Mutations in a minibinder against Mini-ribonuclease 3-like protein

The target is the Mini-ribonuclease 3-like protein from Fusobacteriaceae.

Target sequence: MVNIDLKDAGGLPLAYLGDAVWELTVREYFVEKGYKINTMNKKVKKLVNAKAQSVIFKSILEDLDEDYKAVARRAKNSNIKSFPRSCSIMEYREATAFEALIAAFYINGETCRIKKILENHISEGEK

Starting binder sequence: NDDDDDGDDEEEDERRYERYINLFDEAMDLLDELGEDDDEYEIFMAILERIDDNFQKMSYRTLNNLLDRLIKDIRAYLKKRKAAQ

This is the structural model for those sequences.
């Protein structure tokens, strides 16, 4: 179990952890669905990228309690020296905030919440 | 800012890119200082979002000019707000 005080944790270290947690969650979801490997890889890549994470971040932000909003804000406001030109600065910052939130949920043992965020996003895209 | 467009080199392009990042951060910091509760927050944020949404369609020279104007407008508003306290 990771033992980190979320009030003291830096936004970029949390995002670093959350990147792995989110990809794990997404991969588990699609492995359970039984897709062929090439199809599964395409579906995972559609959810493990800055643009997708920015969209999901905006969809969950207003429902967060203030402690999680503070985690997101710290990560979003982290100093950056560059950003990939395939996305905007705001998309990149929002994706970073999303990953920090995923790490925070994971550290607090709220893995079911992470899965529900994924499931809700997938069901919205099917409409 | 340059009279001679043939002279833009890798260093000048890098300086404009770095300035874009810095100006964007400054605008975000000013909006954080303004506060989401201020009546003008949504107006200034919408301008920044429009710049962000369209950044691939504009040169960094144009983007930086737009950010400079936005920053000046936010700072002027904040100065007026402080004077009204």
């Amino acid at each position: 179990m990771v033992n980190i005080d979320l009030k003291d944790a830096g936004g970029l270290p949390l995002a670093y952890l959350g990147d792995a947690v989110w990809e794990l969650t997404v991969r588990e979801y699609f492995v359970e669905k039984g897709y062929k490997i090439n199809t599964m890889n395409k579906k995972v890549k559609k959810l493990v990228n800055a643009k997708a994470q920015s969209v999901i971040f905006k969809s969950i932000l207003e429902d967060l309690d203030e402690d999680y909003k503070a985690v997101a804000r710290r990560a979003k406001n982290s100093n950056i020296k560059s950003f990939p030109r395939s996305c905007s600065i705001m998309e990149y910052r929002e994706a970073t905030a999303f990953e920090a939130l995923i790490a925070a949920f994971y550290i607090n043992g709220e893995t079911c919440r992470i899965k529900k965020i994924l499931e809700n996003h997938i069901s919205e895209g099917e409409k | 800012n340059d009279d001679d467009d043939d002279g833009d080199d890798e260093e000048e392009d890098e300086r404009r890119y770095e300035r874009y990042i810095n100006l964007f951060d400054e605008a975000m910091d000013l909006l954080d200082e303004l506060g989401e509760d201020d009546d003008e927050y949504e107006i200034f944020m919408a301008i920044l979002e429009r710049i962000d949404d369209n950044f691939q369609k504009m040169s960094y020279r144009t983007l930086n000019n737009l950010l400079d104007r936005l920053i000046k407008d936010i700072r002027a508003y904040l100065k007026k707000r402080k004077a009204a306290q």

All structures and binding effects described here are computed rather than measured.

The first mutant carries Y60H, and its predicted binding is far weaker than that of the starting design. Tyr60, on the binder's third helix, hydrogen-bonds to the target's Arg85. Histidine is shorter and may not reach as far, but the mutant cannot be placed reliably on the target, so the cause is uncertain. The starting design remains the incumbent, the best design so far and the parent of the next mutant.

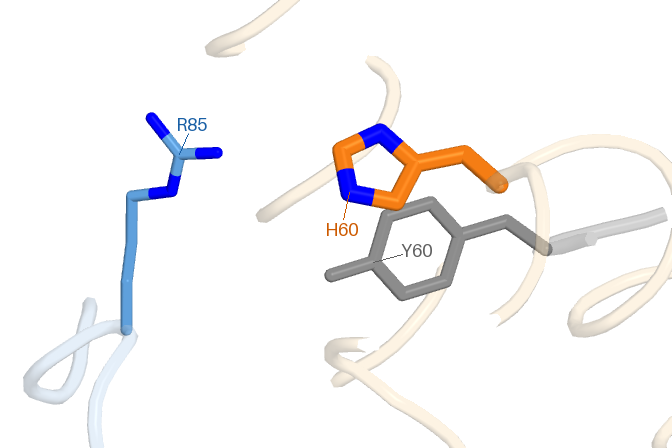
Y60H is shown beside the target's Arg85, with the old side chain in gray, the new one in orange and the target in blue. Only one of the repeated predictions is pictured each time, with dashes for its possible hydrogen bonds; the discussion ignores those that don't recur across predictions.

The prediction for D25N with D52S is a large gain in binding. On the first helix, Asp25 forms a salt bridge with the target's Arg93. The neutral Asn25 hydrogen-bonds to that arginine and to the backbone of target Ile80, and rests against target Asn79. On the second helix, Ser52 keeps the aspartate's hydrogen bonds to target Ser88 and the Met90 backbone, while giving up the bond to the Ile89 backbone and the packing against Met90. A small neutral group may be easier to bury here than a carboxylate, although neither mutation can be credited alone. Both are carried forward.

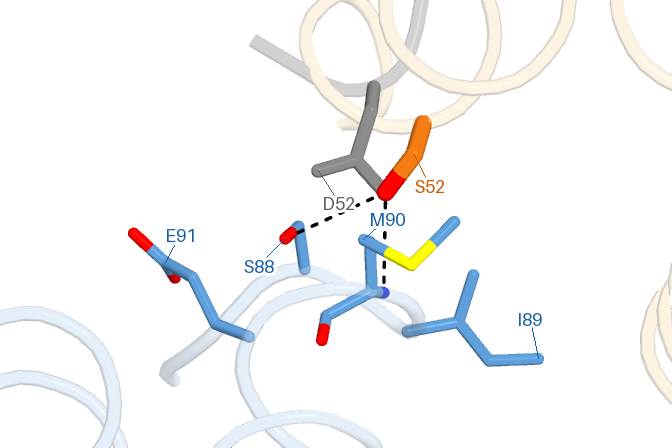
D52S is shown with the target's Ser88, Ile89, Met90 and Glu91.

Judged against the incumbent, the Y17R mutant has a firmer modelled hold on the target. At this first-helix position, tyrosine and arginine both hydrogen-bond to the backbone of target Phe83 and lie against Phe83 and Arg85. The arginine also brings a like charge near Arg85, so the contacts do not explain the gain. Arg17 joins the incumbent.

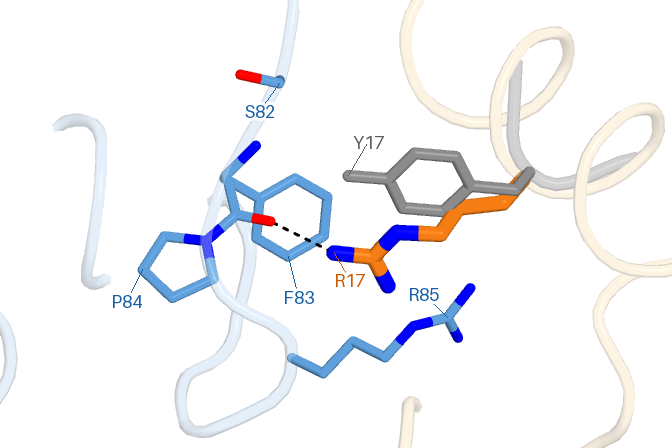
Y17R is shown along the target loop from Ser82 to Arg85.

The N25Y mutation is predicted to compromise affinity severely. Asn25 fits among the target's Asn79, Ile80 and Arg93, where its compact amide can both donate and accept hydrogen bonds. An aromatic ring is probably too large for that role, though there is no dependable model of this complex to show it. Asn25 stays.

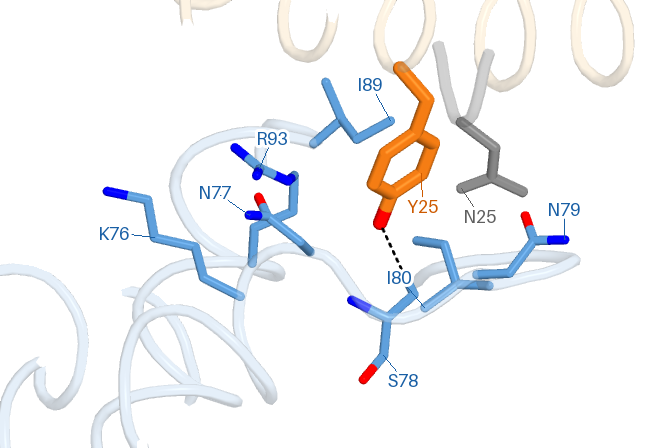
N25Y is shown among target residues including Asn79, Ile80 and Arg93.

Next come D9S and R16N, which together leave predicted binding about the same. Both positions are on the first helix, and neither makes lasting contact with the target before or after mutation. This probably explains why removing their charges matters little. The incumbent is kept.

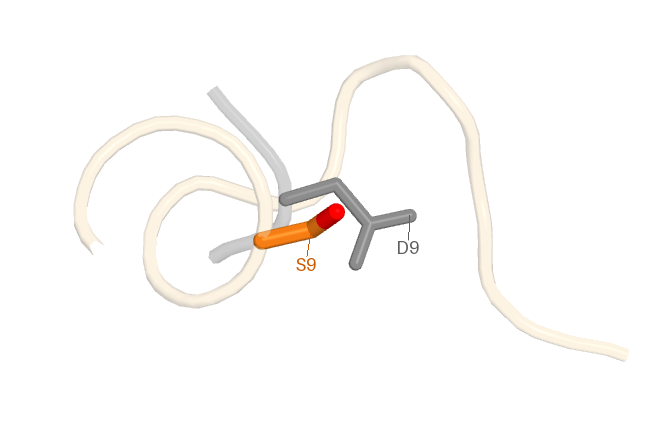
D9S is shown with no target residue near enough to be drawn.

For the mutant combining F24H and M45R, computed binding is weaker than that of the incumbent. Phe24, on the first helix, lies against the target's Ile89, Met90 and Arg93. His24 adds a hydrogen bond to Arg93 but leaves Met90. On the second helix, Met45 grazes the same methionine, whereas Arg45 finds no stable partner. The binder's Ser52 also loses its hydrogen bonds to the target. The result suggests that nonpolar cover around Met90 is worth more than the new polar contact, and the pair is dropped.

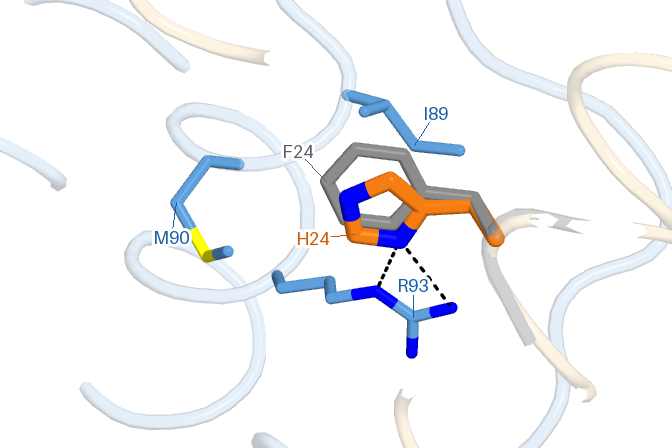
F24H is shown with the target's Ile89, Met90 and Arg93.

The prediction for E49Q with S52L, both on the second helix, is a large loss. Position 49 only brushes the target as either glutamate or glutamine. Leu52 packs against target Ile89 and Met90, but its side chain cannot replace the serine's hydrogen bonds to target Ser88 and the Met90 backbone. The binder's Asn25 also loses its bond to target Arg93, so the added bulk may shift the wider interface. Neither mutation is kept.

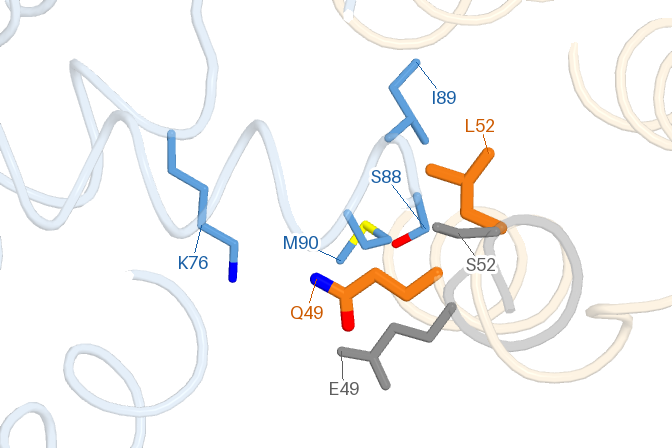
S52L and E49Q are shown with the target's Lys76, Ser88, Ile89 and Met90.

Relative to the incumbent, the mutant with M28W and D32S is expected to hold the target more loosely. On the first helix, Met28 lies against the target's Lys76, Asn77 and Arg93, and Asp32 hydrogen-bonds to Asn77. Trp28 makes its own bond to Asn77 and reaches target Met90, but Ser32 scarcely meets Asn77, and the salt bridge from binder Glu36 to target Arg73 disappears. The ring's new contacts apparently do not repay these losses, and the incumbent stands.

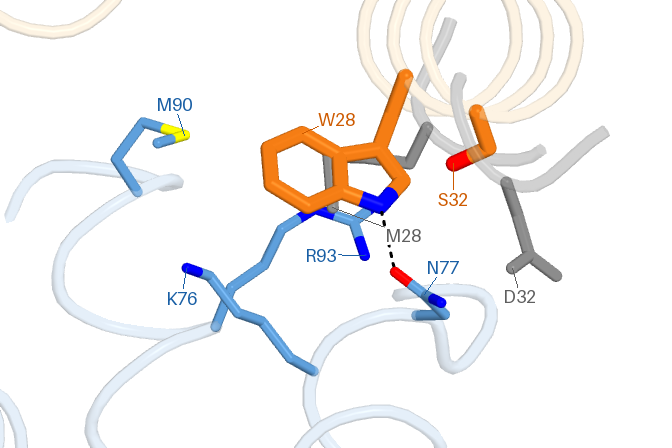
M28W and D32S are shown with the target's Lys76, Asn77, Met90 and Arg93.

Together, E49Y and F55S boost predicted affinity. Both lie on the second helix. Where Glu49 only skims target Met90, Tyr49 packs against the target's Met90 and Glu94 and hydrogen-bonds to its Lys76 and Glu94. Tyrosine suits such a mixed surface, offering a ring to the methionine and a hydroxyl to the charged groups. Ser55 gives up most of the phenylalanine's contact with target Cys87 and Ser88, while the bond from binder Tyr60 to target Arg85, which has lapsed in the incumbent, returns. Tyr49 is the likelier source of the gain, though it is not tested alone. Both mutations enter the incumbent.

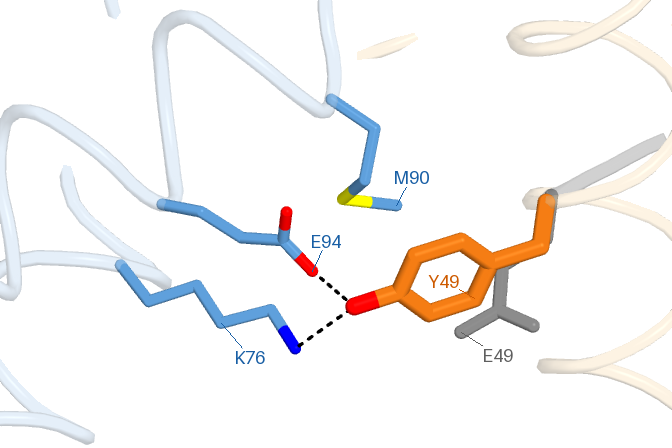
E49Y is shown with the target's Lys76, Met90 and Glu94.

The next mutant restores two starting residues through N25D and Y49E, and predicted binding falls sharply. Asp25 keeps the contacts with target Asn79 and Ile80 and forms a salt bridge with Arg93. Glu49 loses the tyrosine's bonds to target Lys76 and Glu94 and nearly all its packing. This supports a role for Tyr49, although burying a charge at position 25 may also carry a cost. The incumbent is unchanged.

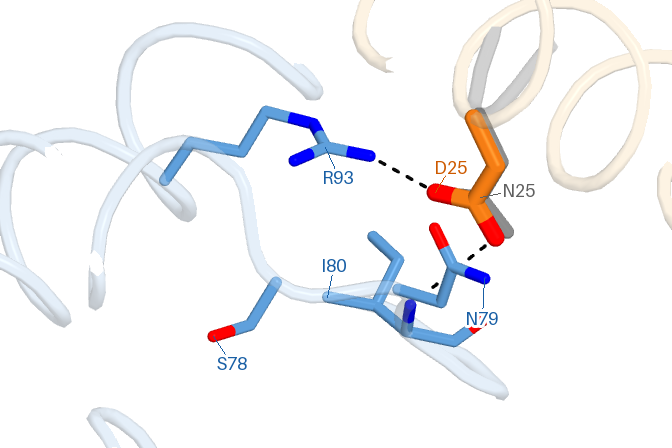
N25D is shown with the target's Ser78, Asn79, Ile80 and Arg93.

With L66M and K80A, modelled binding is on par with that of the incumbent. Neither third-helix position engages the target steadily in either form. The bond from binder Tyr60 to target Arg85 disappears without evident cost, which suggests that this bond alone does not account for the Y60H result. The mutations are not adopted.

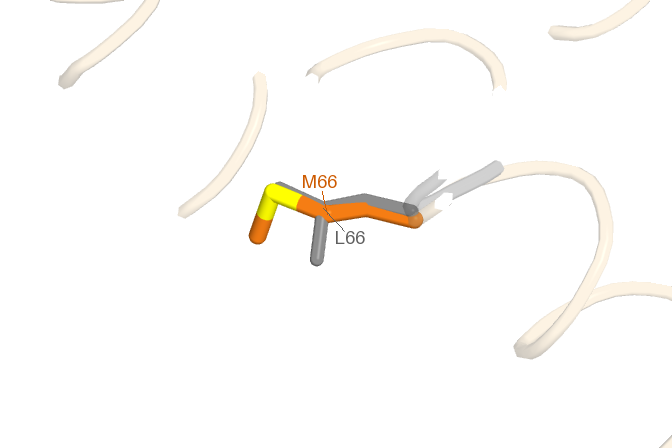
L66M is shown with no target residue within drawing range.

The computed result for R17E with M28D is a large loss of binding. In the incumbent, Arg17 lies along the target's Phe83 and Arg85, and Met28 against its Lys76, Asn77 and Arg93. Acidic residues might seem a good match for these basic neighbors, yet no credible bound arrangement emerges. Packing by the longer side chains may matter more than opposite charge, and both are retained.

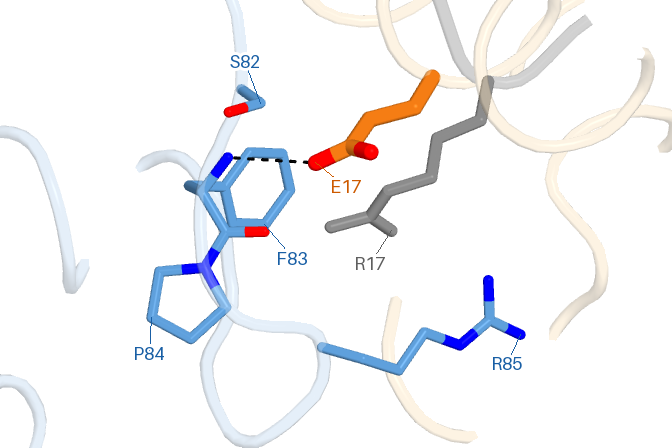
R17E is shown with the target's Ser82, Phe83, Pro84 and Arg85.

Compared with the incumbent, the mutant bearing M28F and L48Y has a far looser predicted hold. The mutations replace the flexible Met28 and the second helix's Leu48, which rests on target Met90, with rigid aromatic rings. Crowding is a plausible cause, but the mutant's placement is too uncertain to reveal its contacts. The pair is set aside.

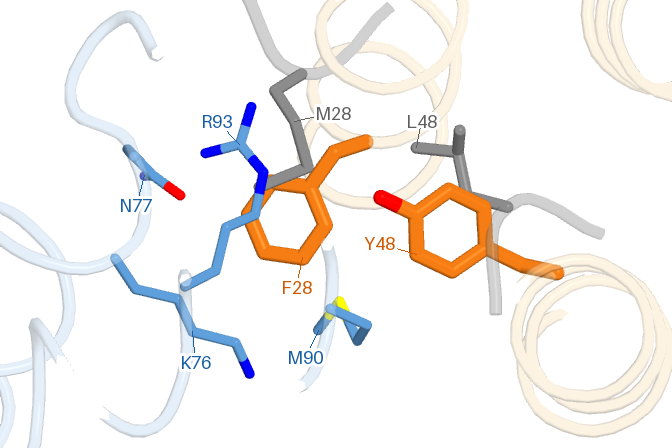
M28F and L48Y are shown with the target's Lys76, Asn77, Met90 and Arg93.

The first-helix mutations I21M and D29L are predicted to reduce affinity. Ile21 lies along the target loop from Ile80 to Phe83, and Met21 keeps those contacts while also reaching target Ile89. Leu29 loses the aspartate's hydrogen bond to target Asn79, although binder Asn25 gains one to that residue. The cost could come from losing Asp29 or from exchanging a branched side chain for a more mobile one. The incumbent stays.

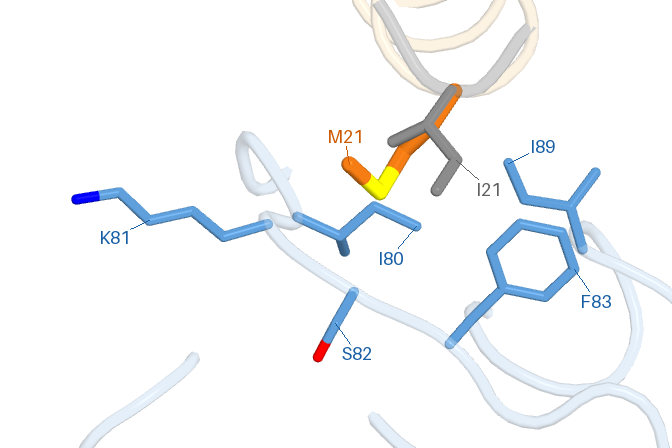
I21M is shown with the target's Ile80, Lys81, Ser82, Phe83 and Ile89.

For the S52E mutant, expected binding is far weaker than that of the incumbent. Glu52 still hydrogen-bonds to target Ser88 and lies against Met90, but the bond to the Met90 backbone is gone, and binder Tyr49 no longer packs against target Glu94. Taken with the aspartate and leucine variants, this single mutation suggests a site suited to a small, neutral, polar side chain. Ser52 is kept.

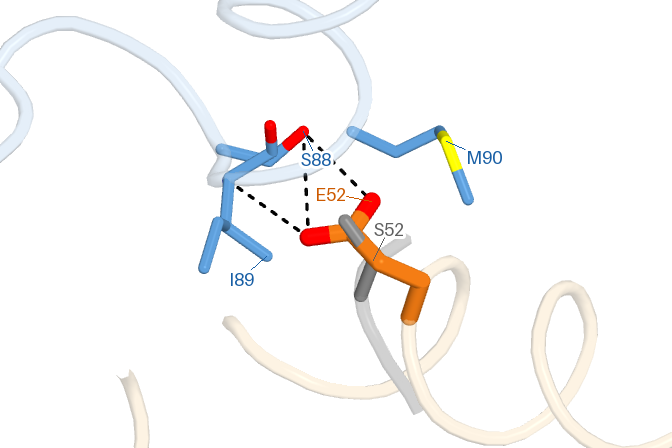
S52E is shown with the target's Ser88, Ile89 and Met90.

The prediction for N25Y with Y49A is a large loss. Tyrosine again replaces the amide that bonds to target Ile80 and Arg93, and alanine removes the ring and hydroxyl that engage target Lys76, Met90 and Glu94. No trustworthy complex is obtained. Because N25Y is already very damaging alone, this mutant says little about Y49A, and neither mutation is kept.

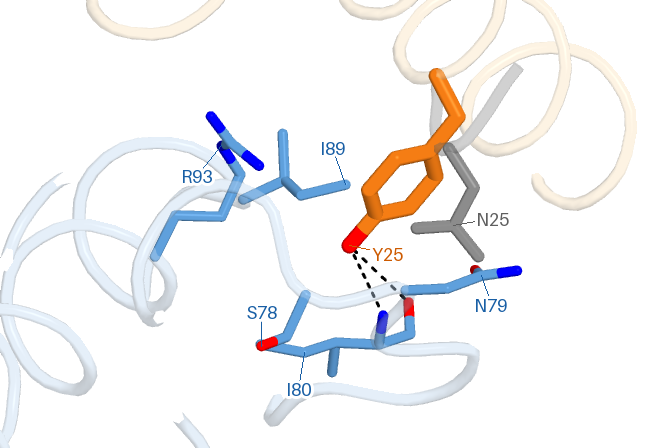
N25Y is shown with the target's Ser78, Asn79, Ile80, Ile89 and Arg93.

The best design overall carries Y17R, D25N, E49Y, D52S and F55S. Its interface is modelled with confidence, and its predicted binding is far stronger than that of the starting design.

Final binder sequence: NDDDDDGDDEEEDERRRERYINLFNEAMDLLDELGEDDDEYEIFMAILYRISDNSQKMSYRTLNNLLDRLIKDIRAYLKKRKAAQ

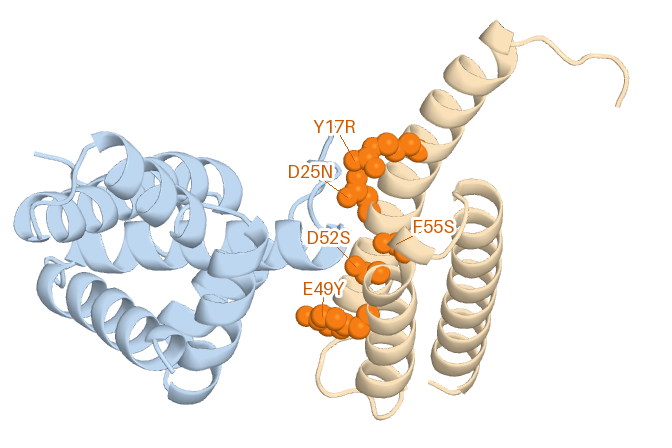
The final complex is shown with the target in pale blue, the binder in pale orange and the side chains that differ from the start as orange spheres.

Against this target, the predictions favor a nonpolar core bordered by well-fitted hydrogen bonds. The binder's Tyr20, Ile21, Phe24 and Leu48 cover the target's Ile80, Phe83, Ile89 and Met90, with the binder's flexible Met28 alongside. Around them, the favored designs have a compact amide at 25 for target Ile80 and Arg93, a tyrosine at 49 for target Lys76, Met90 and Glu94, and a small hydroxyl at 52 for target Ser88 and the Met90 backbone. Arginine is preferred to tyrosine at 17, and tyrosine to histidine at 60, for reasons the contacts leave open. The binder's acidic Asp29, Asp32 and Glu36 meet the target's Asn79, Asn77 and Arg73, respectively.

The predictions most directly disfavor tyrosine at 25, glutamate at 52 and histidine at 60. Paired mutations argue less conclusively against aromatic or acidic residues at 28, histidine at 24, leucine at 52 and the removal of Tyr49. Overall, they favor side chains whose size and hydrogen bonding fit the site over those that merely add bulk or an opposite charge.